The target was the Stress responsive A/B Barrel Domain-containing protein.

Target sequence: MITHIVFFKLMDRSSRNIEKARDVLLSMSGKIPQLRHLEVGVDVLRSERSYDLALVTKFDSLEDLQAYQAHPVHVDVTKYIASVIESAVAVDYESEI

Starting nanobody, numbered sequentially along its chain: QVQLQESGGGLVQAGGSLRVSCAASGRTSIINEMAWFRQAPGKEREFLAAMDRDGSTNYGDSVRGRFTISRDYAKNSVDLQLDGLRPEDTAVYYCAAGIFDSFNTSPGVYLYWGQGTQVTVSS

In silico complex, binder last:
């Protein structure tokens, strides 16, 4: 199983904008066959090194991750995310569950 | 807002070489991967090559060994060197950019596109 994690930092870091971005990410729920797990968390610590949002997703394979990335639902979400983020970082790793 | 501008297309004889360049402007800090595609009349866009922010590359099977993607830091461009050109390489060549470094060959993962530059290879 592949775990795909993305941390996002927004240009405008107000609670309203963070919650809207969270809702847009969560809107993928149930719409993408390859997406086995979807979690979106809002940072609660708000330290100097903190990002604003974490996306945690799981897939059966790298092929399924790539299908998810090209899925029209994900593409539309990505268009919104690109309009509001300052930066993003990602980790992709193989996991047993 | 990211804008991409291709340059360097033109007419070349079979067996020749050409270098196409792509300049990015605007909010370029969100770009993590740049790619080249081409589209011949009546065909879908074909993935040619991609380079991520760290300089890692991926090539399409049809062009591996003939085309080379590189970054020109002096011009702030991502270039594609086209060698051993054949008439079937005639197409519009497009630069694309994405906010993820997936090395996915689907055009759909790339959010930003240039207008394209024509490459014509005569026999």
């Amino acid at each position: 199983m592949i775990t795909h994690i993305v941390f996002f930092k927004l240009m405008d870091r107000s609670s309203r904008n963070i919650e809207k971005a969270r809702d847009v990410l969560l809107s993928m729920s149930g719409k993408i066959p390859q997406l086995r797990h979807l979690e979106v968390g809002v940072d609660v610590l708000r330290s100097e090194r903190s990002y604003d949002l974490a996306l945690v997703t799981k897939f059966d394979s790298l092929e399924d991750l790539q299908a998810y990335q090209a899925h029209p639902v994900h593409v539309d979400v990505t268009k919104y995310i690109a309009s509001v983020i300052e930066s993003a970082v990602a980790v992709d790793y193989e996991s047993e569950i | 807002q990211v804008q991409l501008q291709e340059s360097g297309g033109g007419l070349v004889q079979a067996g020749g070489s050409l270098r196409v360049s792509c300049a990015a402007s605007g909010r370029t800090s969100i770009i993590n991967e740049m790619a080249w595609f081409r589209q011949a009349p009546g065909k879908e866009r074909e993935f040619l090559a991609a380079m991520d922010r760290d300089g890692s590359t991926n090539y399409g099977d049809s062009v591996r060994g003939r085309f080379t993607i590189s970054r020109d830091y002096a011009k702030n461009s991502v270039d594609l060197q086209l060698d051993g050109l054949r008439p079937e390489d005639t197409a519009v060549y497009y630069c694309a950019a994405g906010i993820f470094d997936s090395f996915n060959t689907s055009p759909g993962v790339y959010l930003y596109w240039g207008q394209g530059t024509q490459v014509t290879v005569s026999s």

All structures and effects on binding described here were computed predictions, not measurements.

The first variant combined Ser29Tyr in the nanobody's CDR1 with Phe100Ala in its CDR3, and by the model's reckoning it bound about as well as the starting design. Ser29 had only grazed the target's Glu86, whereas the larger tyrosine rested against it. Alanine gave up the contact that the Phe100 ring had made with target Thr78. A gain may have offset a loss, or neither contact may have mattered much. The starting design remained the reference, the best design so far and the basis for the next variant.

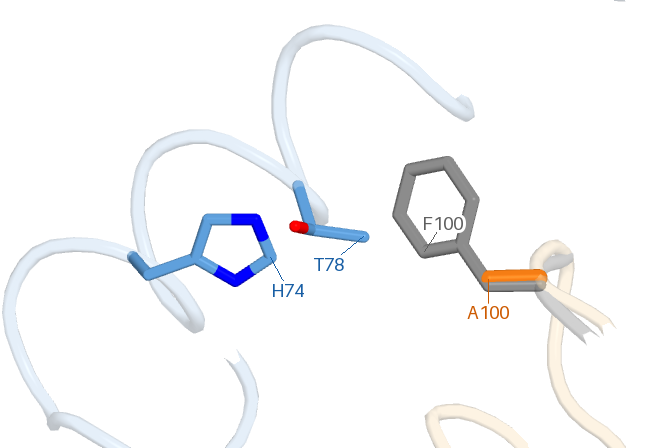
Phe100Ala beside target His74 and Thr78, with the old side chain in gray, the new one in orange and target residues in blue. Each close-up shows one of several predicted models, with close polar atoms joined by dashes; a bond that most other predictions lack is treated as absent in the text.

Ser29Lys left the nanobody about equally potent in predicted binding. Although a lysine could in principle pair with the target's nearby Glu86, this one formed no lasting contact, perhaps because a flexible, charged side chain is just as comfortable in water. The mutation was not kept.

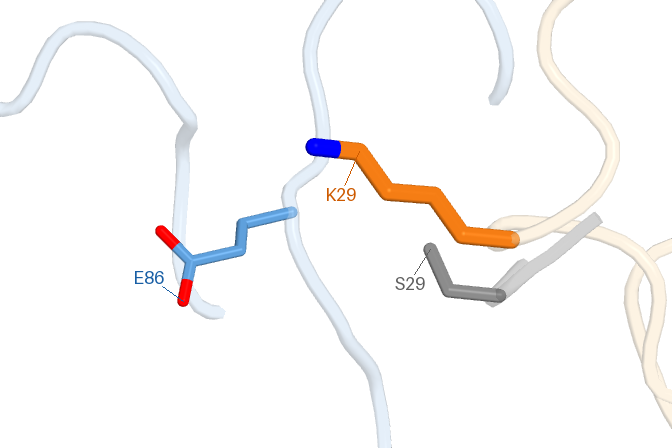
Ser29Lys with target Glu86.

Phe100Glu together with Phe103Leu seemed to help binding in the prediction. Position 100 changed partners: the phenylalanine had leaned on target Thr78, while the glutamate lay against target Gln69 and hydrogen-bonded to it, a natural pairing of carboxylate and amide. Phe103 had only brushed target Gln66, and leucine there had no consistent partner. Elsewhere, the binder's Ser102 gained hydrogen bonds to target Gln66 and Gln69, and its Ile30 settled against target Ile85. The new polar network was a plausible source of the gain, although neither mutation was tested alone. Both were carried into the new reference.

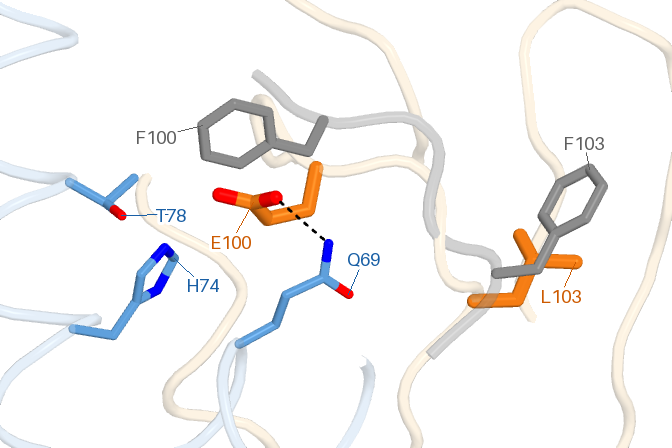
Phe100Glu and Phe103Leu with target Gln69, His74 and Thr78.

Ser29Tyr, now tried alone, gave what the model reckoned to be about as good a binder as the reference. The ring again lay against target Glu86, and the binder's Asn104 gained a hydrogen bond to target Gln66. In exchange, the binder's Ile30 came off target Ile85, and target Gln69 lost both its packing with binder Glu100 and its hydrogen bond with binder Ser102. The tyrosine appeared to redistribute contacts without a net benefit, and the reference stayed as it was.

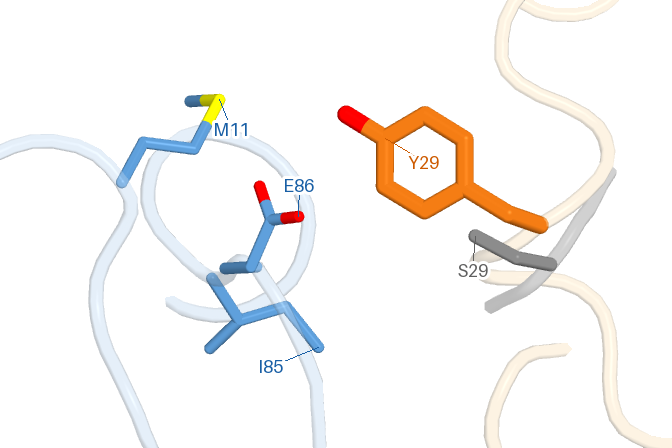
Ser29Tyr with target Met11, Ile85 and Glu86.

Ser102Gly with Gly108Pro was predicted to render the nanobody less potent at binding. Ser102 had hydrogen-bonded to target Gln69 and, through its backbone, to target Gln66. The variant docked differently, with Gly102 only skimming the target's His4, Val6, Ala88 and Ala90, and Pro108 lacking the glycine's faint contact with target Val75. Glycine loosens a backbone and proline constrains it, so the pair may have reshaped CDR3. Neither mutation was kept.

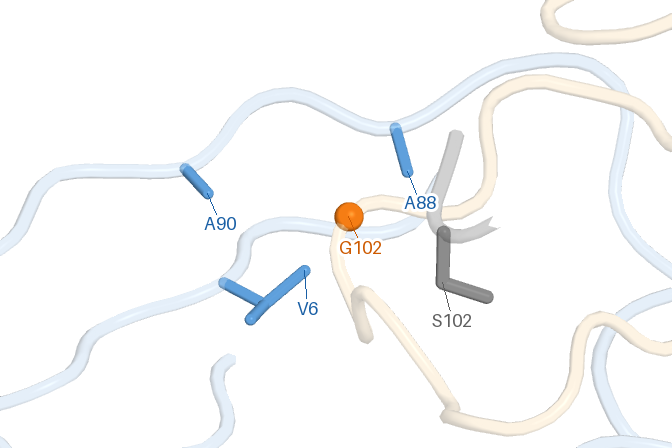
Ser102Gly with target Val6, Ala88 and Ala90, the old binder superimposed on the new pose.

Ile30Leu with Val109Leu seemed to hurt modelled binding severely. In the reference, Ile30 sat against target Ile85, and Val109 against target Gln69 and Ala70. The variant could not be placed on the target with confidence, so there were no new contacts to read. Both mutations preserved hydrophobicity but moved the side chain's branch point outward, which suggested that shape mattered at one or both sites. The reference was retained.

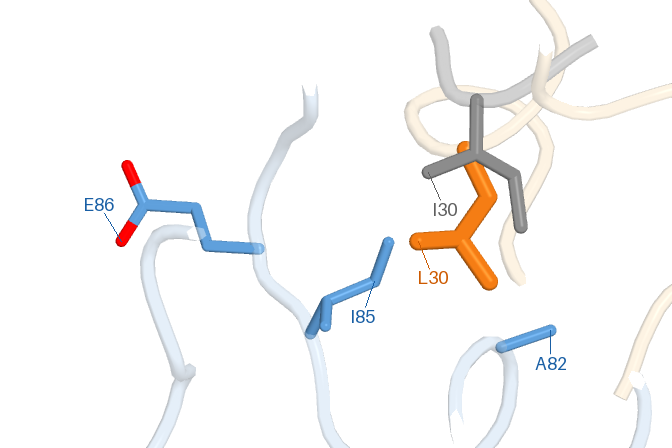
Ile30Leu with target Ala82, Ile85 and Glu86.

By the model's reckoning, the variant carrying Arg27Trp and Val109His was a far weaker binder than the reference. Arg27 had lain against target Met11 and hydrogen-bonded to the backbone of target Ala82 and Ile85, at the end of a helix. Tryptophan cannot reproduce arginine's spread of hydrogen-bond donors, and histidine put a polar ring where valine had fitted against target Gln69 and Ala70. No reliable binding arrangement emerged. Either mutation could have been responsible, and both were dropped.

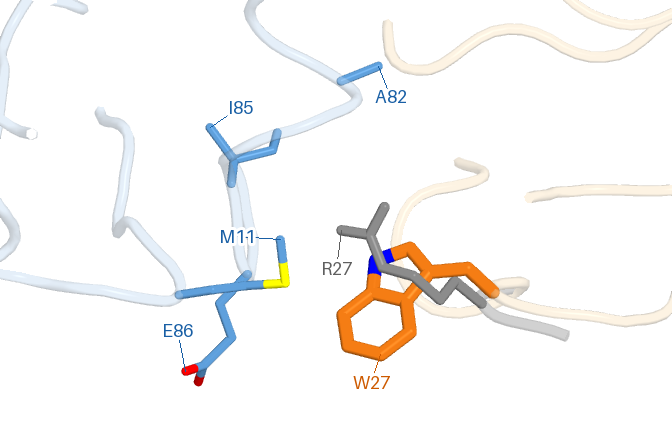
Arg27Trp with target Met11, Ala82, Ile85 and Glu86.

Glu100Asp with Ser102Asp was expected to make the nanobody a less potent binder. Asp100, one methylene shorter than glutamate, still touched target Gln69 but no longer hydrogen-bonded to it. Asp102 kept its backbone bond to target Gln66 and lay against both glutamines, yet it too lacked the bond to target Gln69. Those lost bonds, or repulsion between two closely spaced carboxylates, may have outweighed the added packing. The reference did not change.

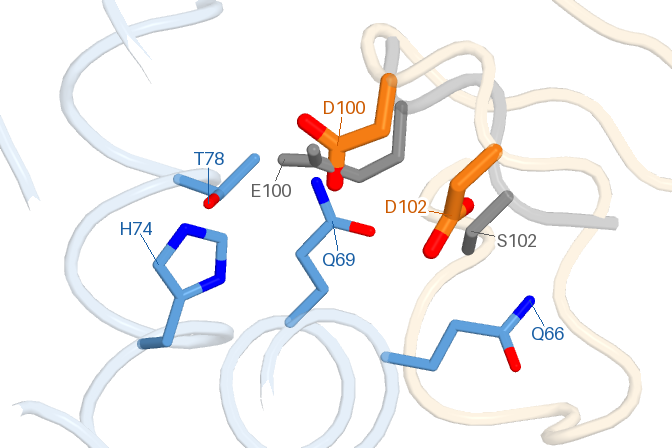
Glu100Asp and Ser102Asp with target Gln66, Gln69, His74 and Thr78.

Tyr112Arg appeared to hurt predicted binding. The tyrosine had made only glancing contact with target Ala82, and arginine made none that persisted. The neighboring binder residue, Leu111, also lost its contact with target Lys79. The aromatic ring may therefore have contributed indirectly, by supporting this end of CDR3, and it stayed in the reference.

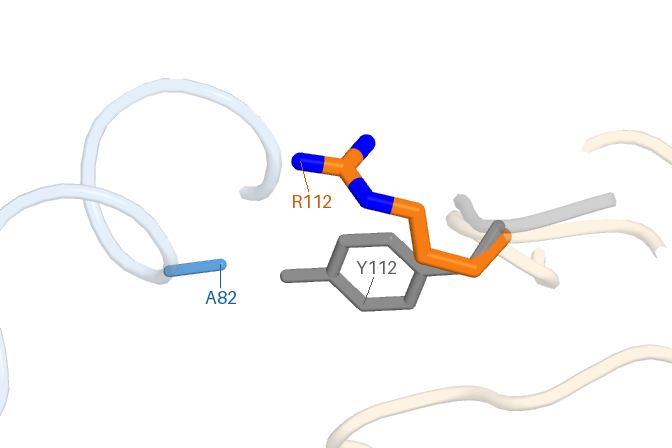
Tyr112Arg with target Ala82.

The model judged the variant with Ile30Leu and Ile99Pro a weaker binder than the reference. Ile30 had fitted against target Ile85, but leucine only skimmed that residue and target Ala82. Ile99 had covered target Thr78 and Ala82, while proline scarcely reached the threonine. The binder's Arg27 was affected too, gaining a hydrogen bond to the backbone of target Glu86 but losing its bond to target Ala82 and its contact with target Met11. The pair seemed to loosen the whole patch around the helix end and was not carried forward.

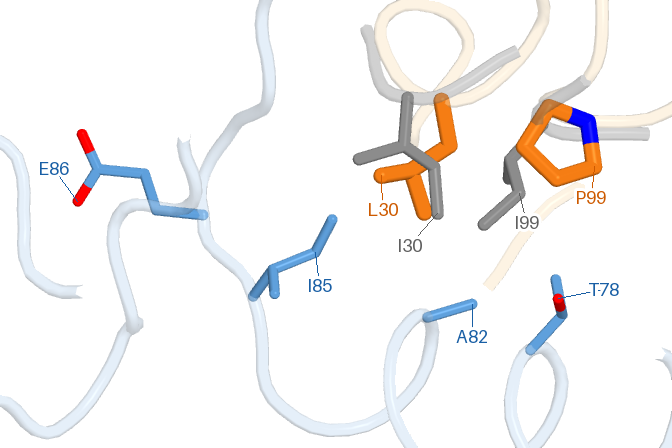
Ile30Leu and Ile99Pro with target Thr78, Ala82, Ile85 and Glu86.

Arg27Ile with Val109Asn rendered the nanobody far less potent in computed binding, and no trustworthy complex was obtained. An isoleucine side chain cannot donate the hydrogen bonds that Arg27 had made to the target backbone. Asparagine, meanwhile, replaced the nonpolar surface that Val109 had presented to target Gln69 and Ala70 with an amide that is costly to take out of water. The two possible penalties could not be separated, and the reference stood.

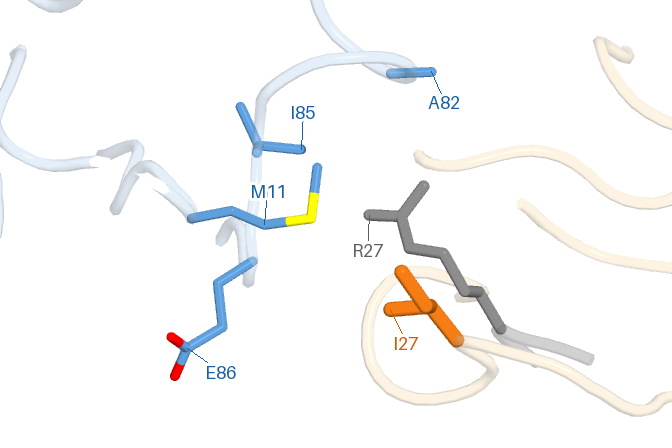
Arg27Ile with target Met11, Ala82, Ile85 and Glu86.

Ile99Gly on its own seemed to do great harm to predicted binding. Ile99 had rested on target Thr78 and Ala82, small residues one helical turn apart that leave room for a bulky hydrophobic partner. With that side chain removed, the model found no convincing way to dock the nanobody. Lost packing and a floppier CDR3 were both plausible causes, and isoleucine was retained.

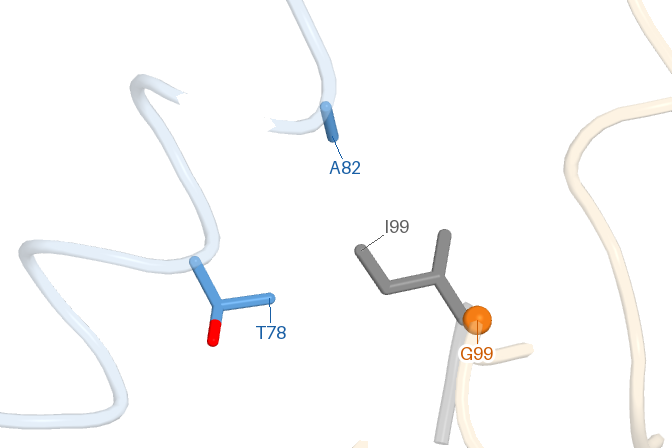
Ile99Gly with target Thr78 and Ala82.

As the model reckoned it, Arg27Met with Leu111Tyr made a much weaker binder than the reference. Methionine is long and flexible like arginine but lacks the charged group suited to bonding with the target backbone. Leu111 had nestled against target Thr78 and Lys79, where a larger, flat tyrosine may not have fitted. The variant's placement was too uncertain to check either idea, and it was set aside.

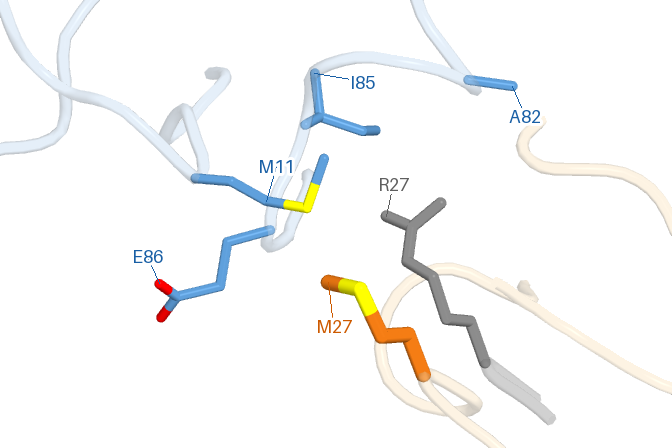
Arg27Met with target Met11, Ala82, Ile85 and Glu86.

Ser102Leu was predicted to render the nanobody more potent at binding. The serine's hydrogen bond to target Gln69 disappeared, but the bond from the binder backbone to target Gln66 survived, and leucine packed against the target's Leu65, Gln66 and Gln69. Covering a leucine and the aliphatic parts of two glutamines was apparently worth more than one hydrogen bond. This variant became the reference.

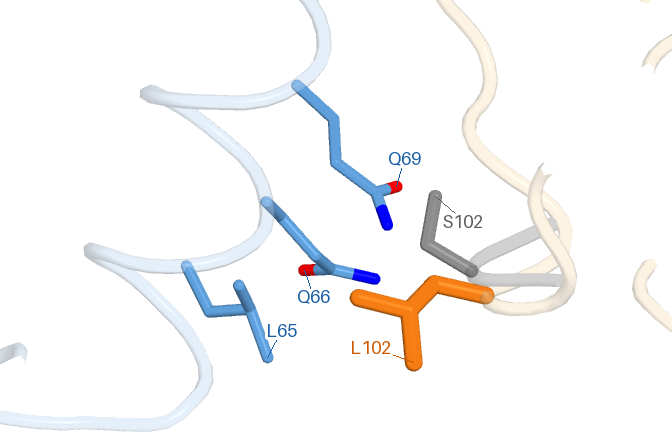
Ser102Leu with target Leu65, Gln66 and Gln69.

Arg27Leu with Tyr112Gln looked very damaging to modelled binding. Neither new side chain held on to the target, so the arginine's contacts with target Met11, Ala82 and Ile85 were gone, along with the tyrosine's light touch on target Ala82. Losing a direct anchor may have been compounded by losing support for CDR3. Neither mutation was kept.

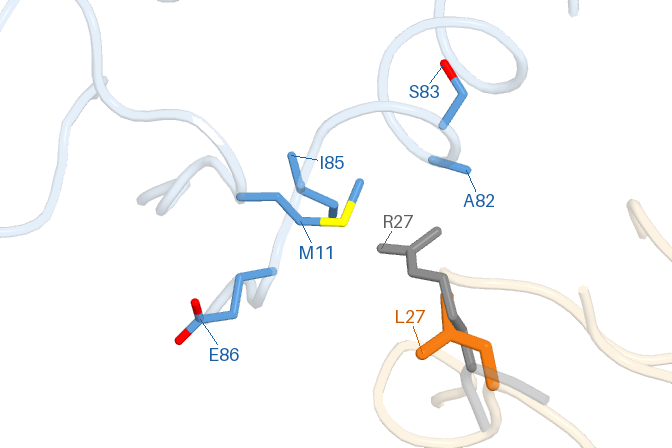
Arg27Leu with target Met11, Ala82, Ser83, Ile85 and Glu86.

By the model's reckoning, the Arg27Val variant was a weaker binder than the reference. The short, nonpolar valine kept neither the packing against target Met11 nor the hydrogen bonds to the backbone of target Ala82 and Ile85. This single mutation showed that Arg27 mattered in its own right, probably because carbonyls left exposed at the end of a helix suit a long, positively charged donor. The arginine stayed.

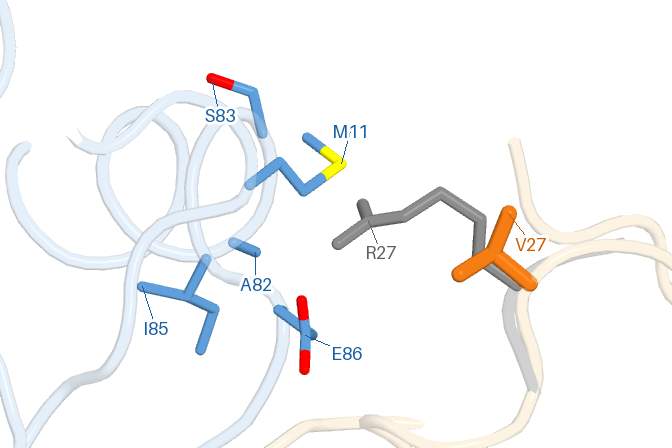
Arg27Val with target Met11, Ala82, Ser83, Ile85 and Glu86.

Gly108Ile left the nanobody far less potent in predicted binding, without a dependable position on the target. Gly108 had only brushed target Val75, so its contacts did not explain so large a loss. One possibility was that a side chain branching right beside the backbone crowded or strained this part of CDR3. The reference was unchanged.

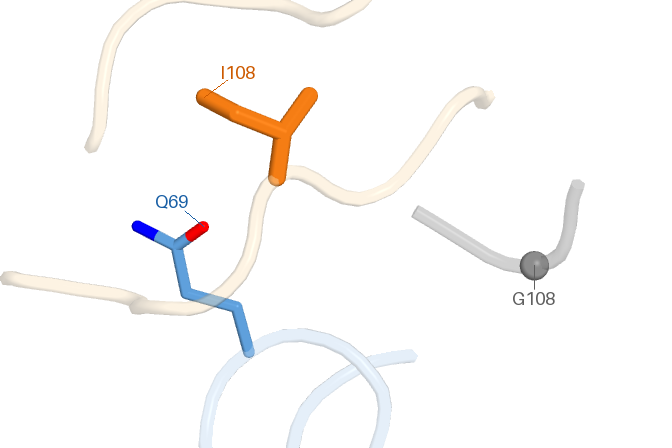
Gly108Ile with target Gln69, the variant superimposed on the earlier design's pose.

Tyr112Glu seemed to hurt binding in the prediction. The tyrosine's faint contact with target Ala82 vanished, and glutamate found no lasting partner. Because positive and negative replacements had both fared worse, the missing aromatic ring was a likelier cause than the sign of the charge. The reference kept its tyrosine.

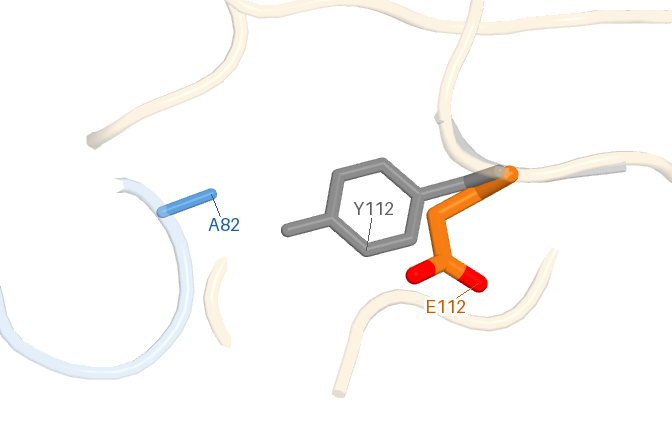
Tyr112Glu with target Ala82.

Asp54Gly, in CDR2, together with Gly108Arg gave what the model reckoned to be a stronger binder than the reference. Position 54 had no stable contact with the target before or after. Arg108 lightly touched target Ala70 and Pro72 as well as Val75, while the binder's Leu102 lost its backbone hydrogen bond to target Gln66. These small changes did not account for the gain. Both mutations made the nanobody more positive, which may have suited a target with an excess of acidic residues, and arginine, unbranched near the backbone, may have fitted where isoleucine had not. Neither could be credited alone, and both were kept.

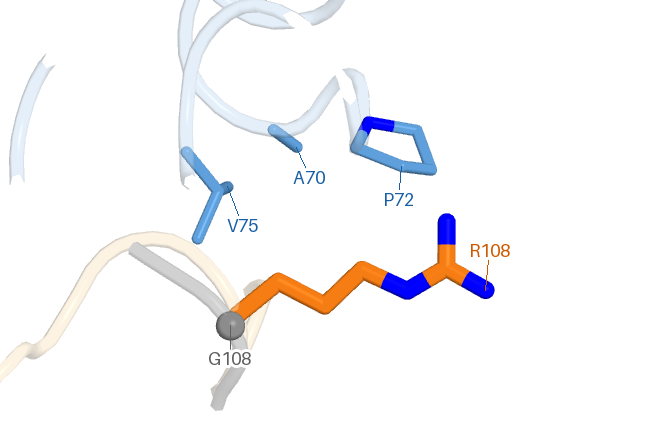
Gly108Arg with target Ala70, Pro72 and Val75.

That variant was the best design overall. It carried Asp54Gly, Phe100Glu, Ser102Leu, Phe103Leu and Gly108Arg, and it was predicted to bind far better than the starting nanobody, through a confidently modelled interface.

Final nanobody: QVQLQESGGGLVQAGGSLRVSCAASGRTSIINEMAWFRQAPGKEREFLAAMDRGGSTNYGDSVRGRFTISRDYAKNSVDLQLDGLRPEDTAVYYCAAGIEDLLNTSPRVYLYWGQGTQVTVSS

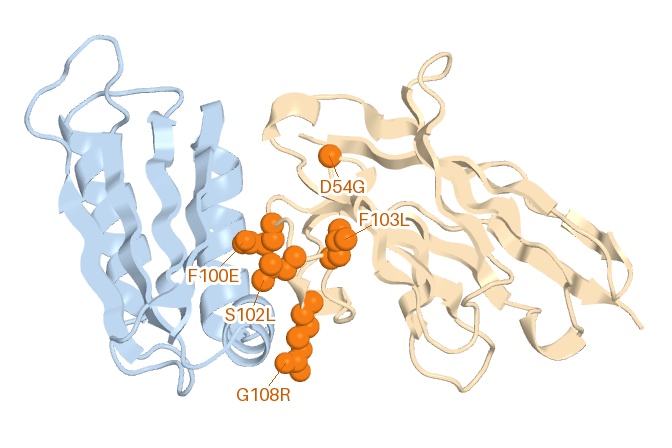
The final complex, with the target in pale blue, the nanobody in pale orange and the side chains that differ from the start as orange spheres.

The predictions favored a binder that laid CDR3 along the target's helical surface from Leu65 to Ala82 and held the helix end with CDR1. In CDR1 they favored arginine at position 27, long enough to lie against target Met11 and able to hydrogen-bond to the backbone of target Ala82 and Ile85. Aliphatic side chains supplied much of the remaining interface: Ile30 on target Ala82, Ile99 on target Thr78 and Ala82, Leu102 on target Leu65, Gln66 and Gln69, Val109 on target Gln69 and Ala70, and Leu111 on target Thr78 and Lys79. Single mutations supported the binder's Arg27, Ile99 and Leu102, whereas its positions 30, 100, 109 and 111 were only changed in pairs. The polar contacts in CDR3 came from Glu100, which made a hydrogen bond to target Gln69 that the shorter aspartate did not, and from Asn104, never mutated, which bonded to the backbone of target Gln66.

The predictions argued against a nonpolar residue at binder position 27, glycine at 99, isoleucine at 108 and a charged replacement for Tyr112. Paired mutations also cautioned against new prolines in CDR3, aspartates at both 100 and 102, and changes to the shape or polarity of the aliphatic side chains at 30, 109 and 111. Binder position 29 tolerated both tyrosine and lysine, with no predicted gain from either.